Editing a nanobody against a MerR-type helix-turn-helix protein

The target is an HTH MerR-type domain-containing protein from Bacillota, or possibly one domain of it: MLTIREVTELTGIAASTLRYYEKEGLLPHVKRNETGKRLYDDEDLSWIHFVTALRATGMPIAQIQKYVYLYKEGDSTIAERKMMMLHHKKEIEKSIRELYFNLDKINYKLALYDVLESQIERTNIKI

The starting binder is a nanobody: QVKLEESGGGSVQTGGSLRLTCAASGRTNSLITMGWFRQAPGKEREFVSGIGETGFYIGYADSVKGRFTISRDNAKNTVDLQMNSLKPEDTAIYYCAAVPFSVKEWKEEYFLYWGQGTQVTVSS

This is the structural model for those sequences.
Amino acid sequence: MLTIREVTELTGIAASTLRYYEKEGLLPHVKRNETGKRLYDDEDLSWIHFVTALRATGMPIAQIQKYVYLYKEGDSTIAERKMMMLHHKKEIEKSIRELYFNLDKINYKLALYDVLESQIERTNIKI
Amino acid sequence: QVKLEESGGGSVQTGGSLRLTCAASGRTNSLITMGWFRQAPGKEREFVSGIGETGFYIGYADSVKGRFTISRDNAKNTVDLQMNSLKPEDTAIYYCAAVPFSVKEWKEEYFLYWGQGTQVTVSS
């Protein structure tokens, strides 16, 4: 089992973020030793990385809390948990399409600037 | 995208040693569980050894316990398999595998990313 400091060093995730995850009920299994220090195993790290990914892809905290609650209920909620992941997958796919569309705008600007740079070079040669 | 590349394979005599290395590149964030599988000619691919992100969750197939040692270096994104006291039965293609979740069992279907494999041949 690892301490919060060892997890921070291992993963690069700030201790304040890890405390926040626990405070909000996003980490279902974190244990404490007899002096009150948090202890993390591989399953806890898997949850930390998963929660971080859900947040980075735009899942609201309330939805992550619901997912953790359903997980703790056991196998009877597997179908509902799957539906939550299917819905989030669709939202991620939508965001990817929007990013590609915006990337096209950037690529257009880069092509324009290639042309303009070429015009500057021709002008310098004639001068 | 995650790419896994094995190295260190080759031919040795019975009783010899080899060290395999798996290097991960690309989007290597959260390669939480990594491991080694092998496939001998005419056989199905089987689990050899695995290791979790903390380094404390380690598994070995019964056939390699005491002879093989797995280790990982998270800073370098590598996993090593030290293979000692090699036997002809260890002859196989060895595959590195990884998944961005913890696993409770060392089953092939739980691993998402796979390397191309490296040949290990142990002669009599």
């Amino acid at each position: 089992m690892l301490t919060i400091r060892e997890v921070t060093e291992l993963t690069g995730i700030a201790a304040s973020t890890l405390r926040y995850y626990e405070k909000e009920g996003l980490l279902p299994h974190v244990k404490r030793n007899e002096t009150g220090k948090r202890l993390y195993d591989d399953e806890d790290l898997s949850w930390i990385h998963f929660v971080t990914a859900l947040r980075a892809t735009g899942m609201p905290i309330a939805q992550i809390q619901k997912y953790v609650y359903l997980y703790k209920e056991g196998d009877s909620t597997i179908a509902e948990r799957k539906m939550m992941m299917l819905h989030h997958k669709k939202e991620i796919e939508k965001s990817i399409r929007e990013l590609y569309f915006n990337l096209d705008k950037i690529n257009y600007k880069l092509a324009l600037y290639d042309v303009l740079e070429s015009q500057i070079e021709r002008t310098n040669i004639k001068i | 995208q995650v790419k896994l590349e094995e190295s260190g394979g080759g031919s040795v005599q019975t009783g010899g040693s080899l060290r395999l290395t798996c290097a991960a590149s690309g989007r290597t964030n959260s390669l939480i569980t990594m491991g080694w599988f092998r496939q001998a000619p005419g056989k199905e691919r089987e689990f050899v050894s695995g290791i979790g992100e903390t380094g404390f969750y380690i598994g070995y197939a019964d056939s390699v316990k005491g002879r093989f040692t797995i280790s990982r270096d998270n800073a370098k994104n590598t996993v090593d398999l030290q293979m000692n006291s090699l036997k002809p039965e260890d002859t196989a293609i060895y595959y590195c595998a990884a998944v961005p979740f913890s696993v409770k069992e060392w089953k092939e279907e739980y691993f998402l990313y796979w390397g191309q494999g490296t040949q290990v041949t142990v002669s009599s």

The site comprises the target's helical residues Leu10, Thr11, Asp42, Glu43, Leu45, Ser46, His49 and Phe50, and its loop residues Leu2, Tyr40 and Asp41. Numbering runs sequentially along each chain, without an antibody scheme. All structures and outcomes here are computed, not measured.

Each round edits the reference, meaning the best binder so far, and is compared with it. Edits carry forward only when they yield a new reference.

Round 1 tries Ile32Leu in CDR1, and predicted binding is far weaker. The isoleucine rests against the target's Ser46 and His49, whereas the variant has no reliable placement. Since these side chains are isomers, shape is the likely issue.

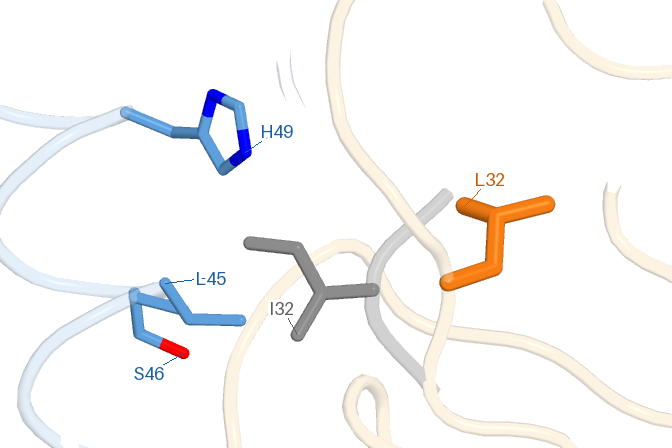
Ile32Leu is shown near target Leu45, Ser46 and His49, with the old side chain gray, the new one orange and target residues blue. These views use one predicted model apiece and draw its polar contacts as dashes; the discussion ignores those that don't recur across predictions.

Round 2, Gly52Asp + Thr54Asp in CDR2, ranks far lower. Binder Gly52 grazes target Asp42, while binder Thr54 hydrogen-bonds to it and touches target Leu2 and Leu45. No convincing complex forms after the edits, plausibly because the added carboxylates repel that aspartate.

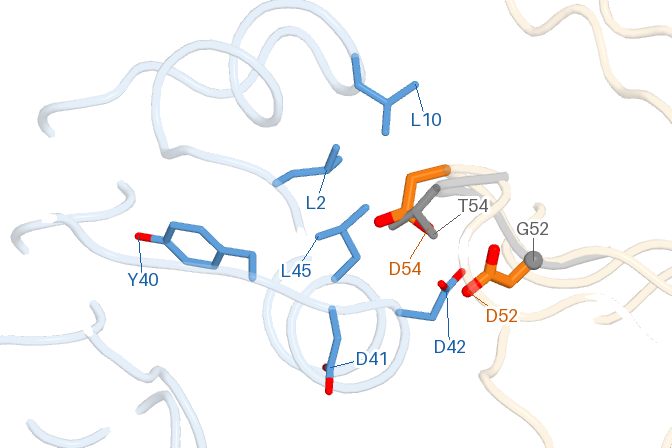
Gly52Asp + Thr54Asp is overlaid on the reference pose near target Leu2, Asp42 and Leu45.

In round 3, Phe56Val has a strongly negative predicted effect. The CDR2 ring lies against target Leu2, and with valine the binding mode becomes uncertain. The starting design may depend on that hydrophobic contact.

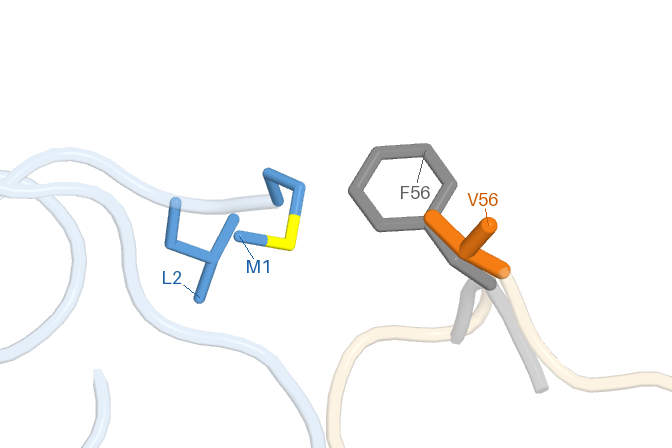
Phe56Val appears beside target Met1 and Leu2.

Round 4 brings Gly52Asn + Glu53Ile, and the modelled interface deteriorates sharply. Binder Glu53 contacts target Leu10 and Leu45 and hydrogen-bonds to target His49. Isoleucine cannot make that bond, and asparagine adds bulk near target Asp42, but without a trustworthy pose the cause stays open.

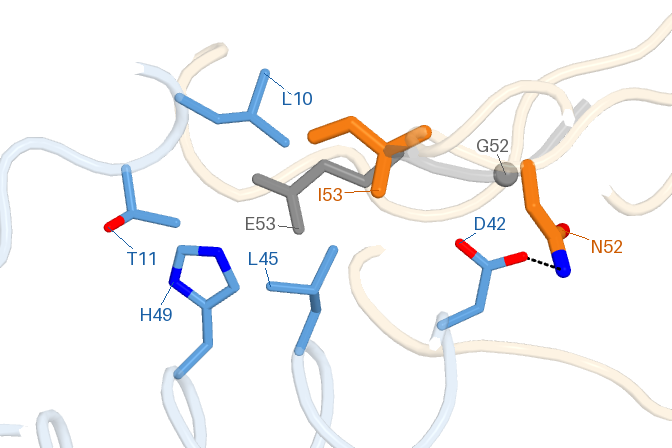
Gly52Asn + Glu53Ile is drawn with target Leu10, Asp42, Leu45 and His49.

With Gly52Leu + Phe56Thr in round 5, predicted binding is much weaker. The variant cannot be placed reliably. It lacks the ring that meets target Leu2, as in round 3, so the leucine's own effect is unclear.

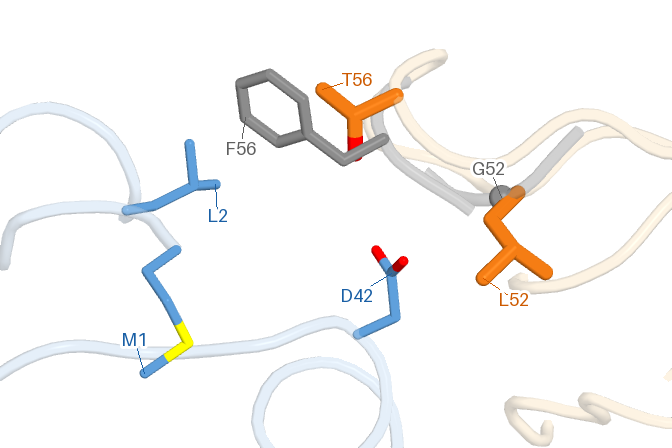
Gly52Leu + Phe56Thr is seen near target Met1, Leu2 and Asp42.

Round 6 tests Glu53Lys + Thr54Glu, which ranks far lower. No dependable pose emerges. A threonine that hydrogen-bonds to target Asp42 gives way to an acid, suggesting charge repulsion, although the edits are not separated.

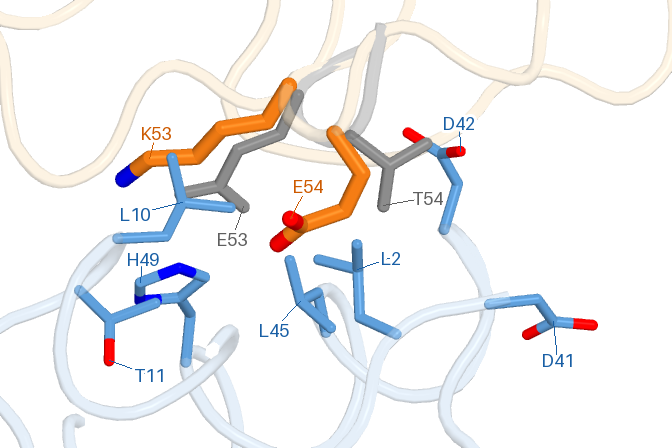
Glu53Lys + Thr54Glu is overlaid on the reference pose near target Leu10, Asp42, Leu45 and His49.

For round 7, Tyr57Asp + Ser102Val, the predicted effect is strongly negative. Binder Tyr57 only brushes target Asp42, while Ser102 in CDR3 sits against it and makes a backbone hydrogen bond to target Ser46. The new contacts are unresolved, and either the added charge or valine's branching could be responsible.

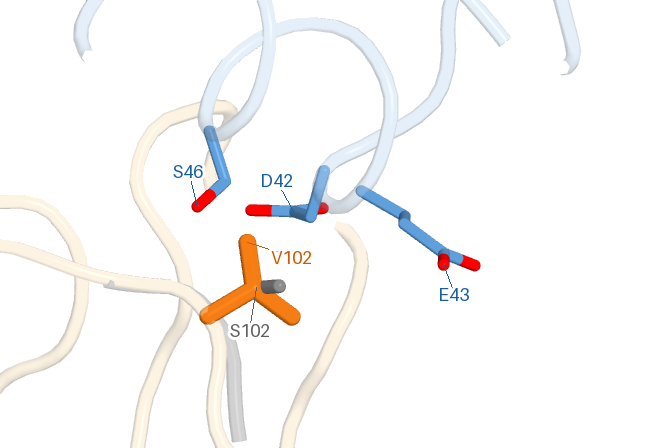
Ser102Val is superimposed on the reference pose beside target Asp42, Glu43 and Ser46.

Phe101Tyr, in round 8, ranks lower. The CDR3 phenylalanine packs against target Phe50, but tyrosine only skims that ring and target Ser46. Binder Phe56 also loses its packing with target Leu2. The extra hydroxyl probably suits this nonpolar contact poorly.

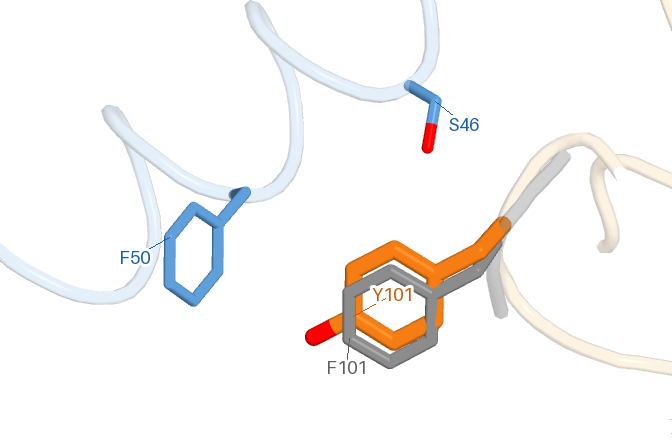
Phe101Tyr is shown with target Ser46 and Phe50.

Round 9 makes Thr54Ile, and predicted binding is far weaker. Isoleucine keeps threonine's branching next to the backbone but lacks a hydroxyl to offer target Asp42. No credible pose results, perhaps because this shape cannot make up for the lost bond.

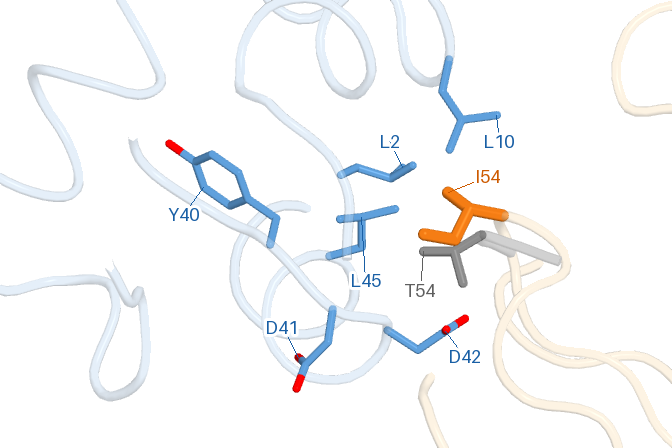
Thr54Ile is overlaid on the reference pose among target Leu2, Asp41, Asp42 and Leu45.

Round 10 tests Glu53Lys + Thr54Leu, which ranks higher and becomes the reference. The lysine keeps contact with target Leu10 and Leu45 but gives up the bond to target His49. The leucine touches target Leu2, Asp42, Leu45 and now Asp41, and both positions retain their backbone bonds to target Asp42. Elsewhere, binder Asn29 gains a hydrogen bond to the backbone of target Thr11, binder Ile32 trades target His49 for Asp42 and Leu45, and binder Phe56 leaves target Leu2.

Round 6 has the same lysine, so leucine is clearly favored over glutamate at position 54. Its nonpolar side chain, branching farther out than isoleucine's, may fit the target's leucines well. The lysine's share of the gain is unknown.

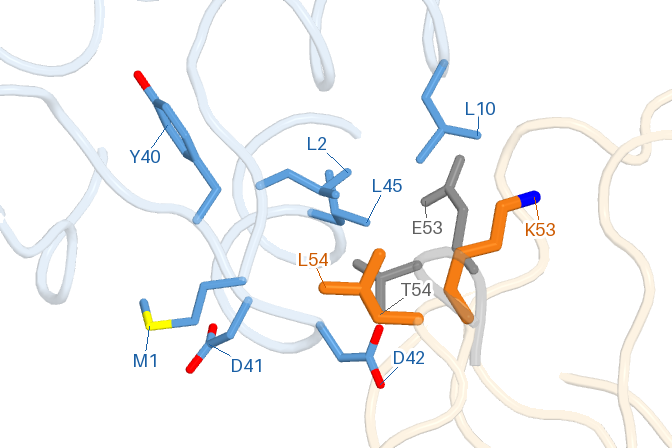
Glu53Lys + Thr54Leu appears with target Leu2, Leu10, Asp41, Asp42 and Leu45.

In round 11, Ser102Leu leaves predicted binding about the same and is not kept. Leucine preserves the contact with target Asp42 and the backbone bond to target Ser46, and reaches target Glu43 without evident benefit.

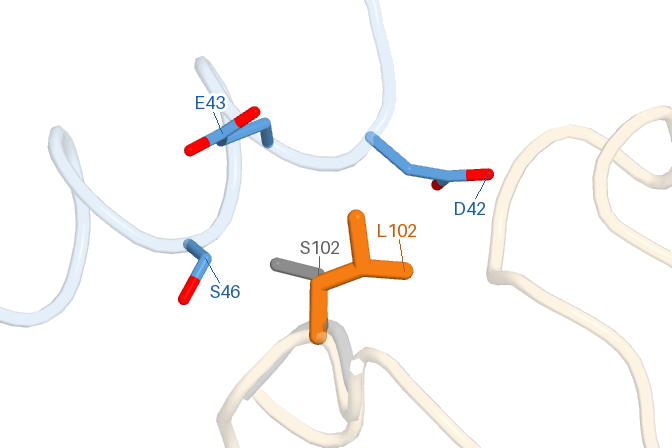
Ser102Leu is drawn beside target Asp42, Glu43 and Ser46.

Ser102Gly follows in round 12, and the modelled interface deteriorates severely. The binder has no well-defined placement. Glycine could in principle keep the backbone bond to target Ser46, so a more flexible loop or lost packing against target Asp42 may be the cause.

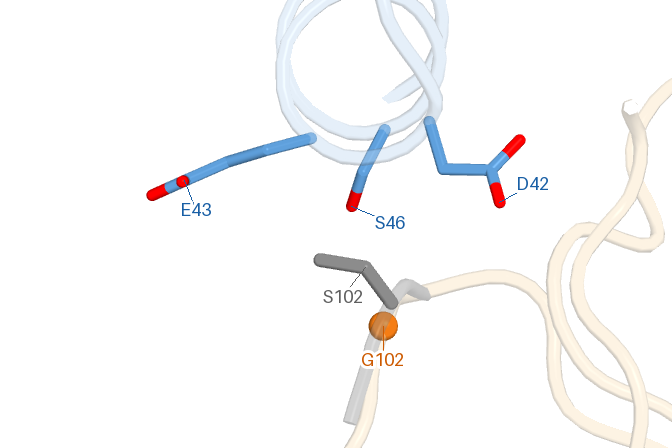
Ser102Gly is superimposed on the reference pose near target Asp42, Glu43 and Ser46.

Round 13 brings Gly52Thr + Phe56Ser, with a positive predicted effect that makes it the reference. The old residues only graze the target, glycine at Asp42 and phenylalanine at Met1. Both replacements touch and hydrogen-bond to target Asp42, and the backbones of binder Gly55 and Ser56 bond to it too. Meanwhile, binder Ile32 loses contact with target Ser46, and binder Lys53 with target Leu45.

Surrounding a carboxylate with hydroxyl and amide donors is a plausible source of the gain, though neither edit is tested alone. The ring that seems necessary in round 3 has already left target Leu2, which may explain why it is now dispensable.

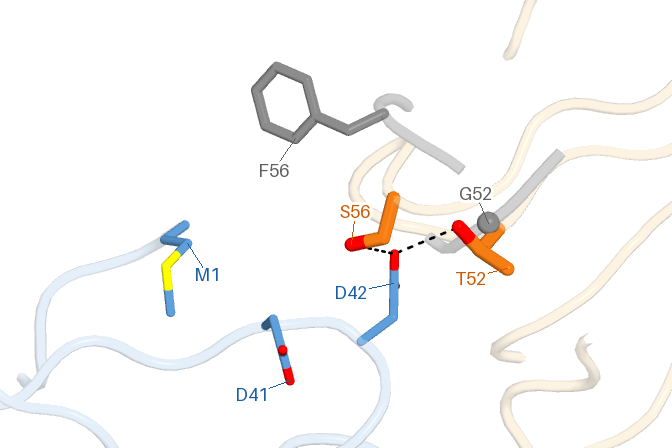
Gly52Thr + Phe56Ser is shown with target Met1, Asp41 and Asp42.

With Leu54Asn + Phe101Trp in round 14, predicted binding is much weaker. The edits put a polar group where leucine meets target Leu2 and Leu45, and enlarge the ring facing target Phe50. Either might disturb the fit, and there is no reliable complex to inspect.

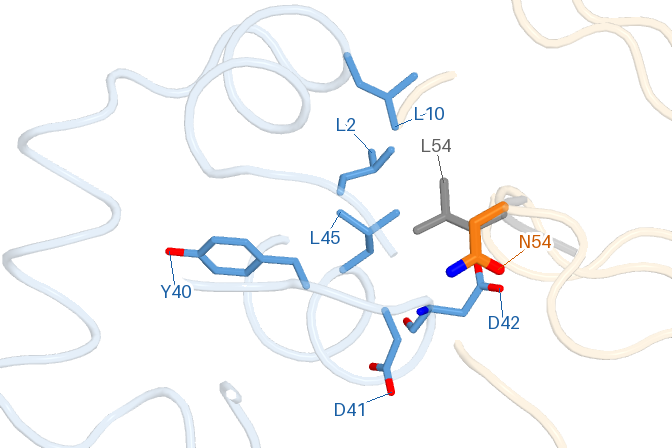
Leu54Asn is overlaid on the reference pose among target Leu2, Asp41, Asp42 and Leu45.

Round 15, Tyr57Lys, ranks about level, and the reference stands. Neither side chain holds a consistent contact with the target. Binder Ile32 regains target Ser46, while binder Gly55, Ser56 and Ser102 give up some contact with target Asp42.

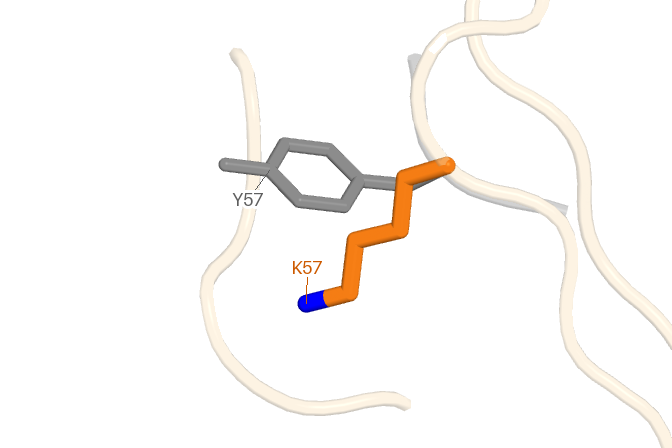
Tyr57Lys is shown with no target residue close enough to draw.

In round 16, Ser102Tyr improves the modelled interface and is carried forward. Like serine in the current reference, tyrosine touches target Asp42 and Glu43 and bonds through its backbone to target Ser46. Binder Ile32 regains target Ser46, while target Asp42 loses its bond from binder Gly55 and its packing with binder Ser56. Similar shifts bring no gain in round 15, so the contacts do not explain this result.

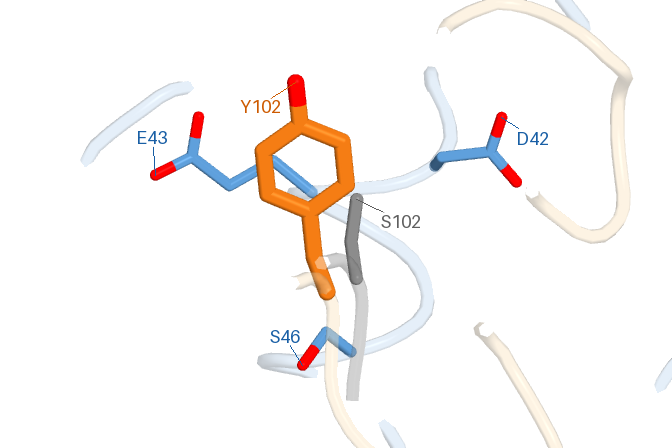
Ser102Tyr appears beside target Asp42, Glu43 and Ser46.

Round 17 tries Thr52Leu + Phe101Asp, and the predicted effect is negative. Leucine still touches target Asp42 but loses threonine's hydrogen bond. Aspartate exchanges the packing against target Phe50 for a hydrogen bond to target Ser46, and binder Asn29 stops packing against target Thr11. Either edit could account for the decline.

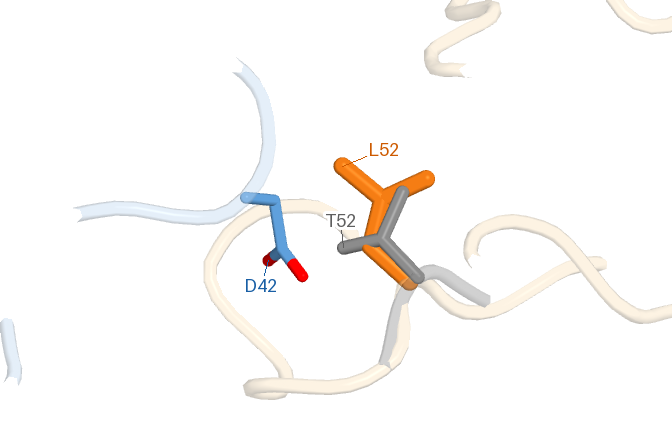
Thr52Leu is drawn with target Asp42.

The best design is the reference from round 16, carrying Gly52Thr + Glu53Lys + Thr54Leu + Phe56Ser + Ser102Tyr. It ranks far higher than the start, and its interface is predicted with confidence.

Its sequence is: QVKLEESGGGSVQTGGSLRLTCAASGRTNSLITMGWFRQAPGKEREFVSGITKLGSYIGYADSVKGRFTISRDNAKNTVDLQMNSLKPEDTAIYYCAAVPFYVKEWKEEYFLYWGQGTQVTVSS

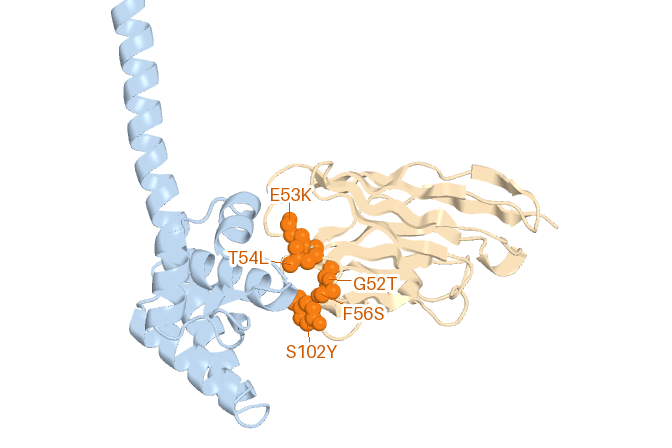
The whole final complex shows the target in pale blue and the binder in pale orange, with side chains that differ from the start as orange spheres.

The predictions favor a binder that surrounds target Asp42 with hydrogen-bond donors and covers the hydrophobic surface beside it. In CDR2, that means the small hydroxyl side chains of Thr52 and Ser56, supported by backbone bonds from positions 53, 54 and 56. Binder Leu54 supplies a nonpolar side chain for target Leu2 and Leu45, and the long chain of binder Lys53 lies against target Leu10.

In CDR3, the predictions favor phenylalanine at 101 against target Phe50 and tyrosine at 102 beside target Asp42 and Glu43. In CDR1, they favor keeping Ile32 against target Leu45 and Ser46, with binder Asn29 and Ser30 meeting target Thr11 and His49. They disfavor leucine at binder position 32, isoleucine at 54, tyrosine at 101 and glycine at 102. On the less certain evidence of paired edits, they also disfavor acidic side chains near target Asp42.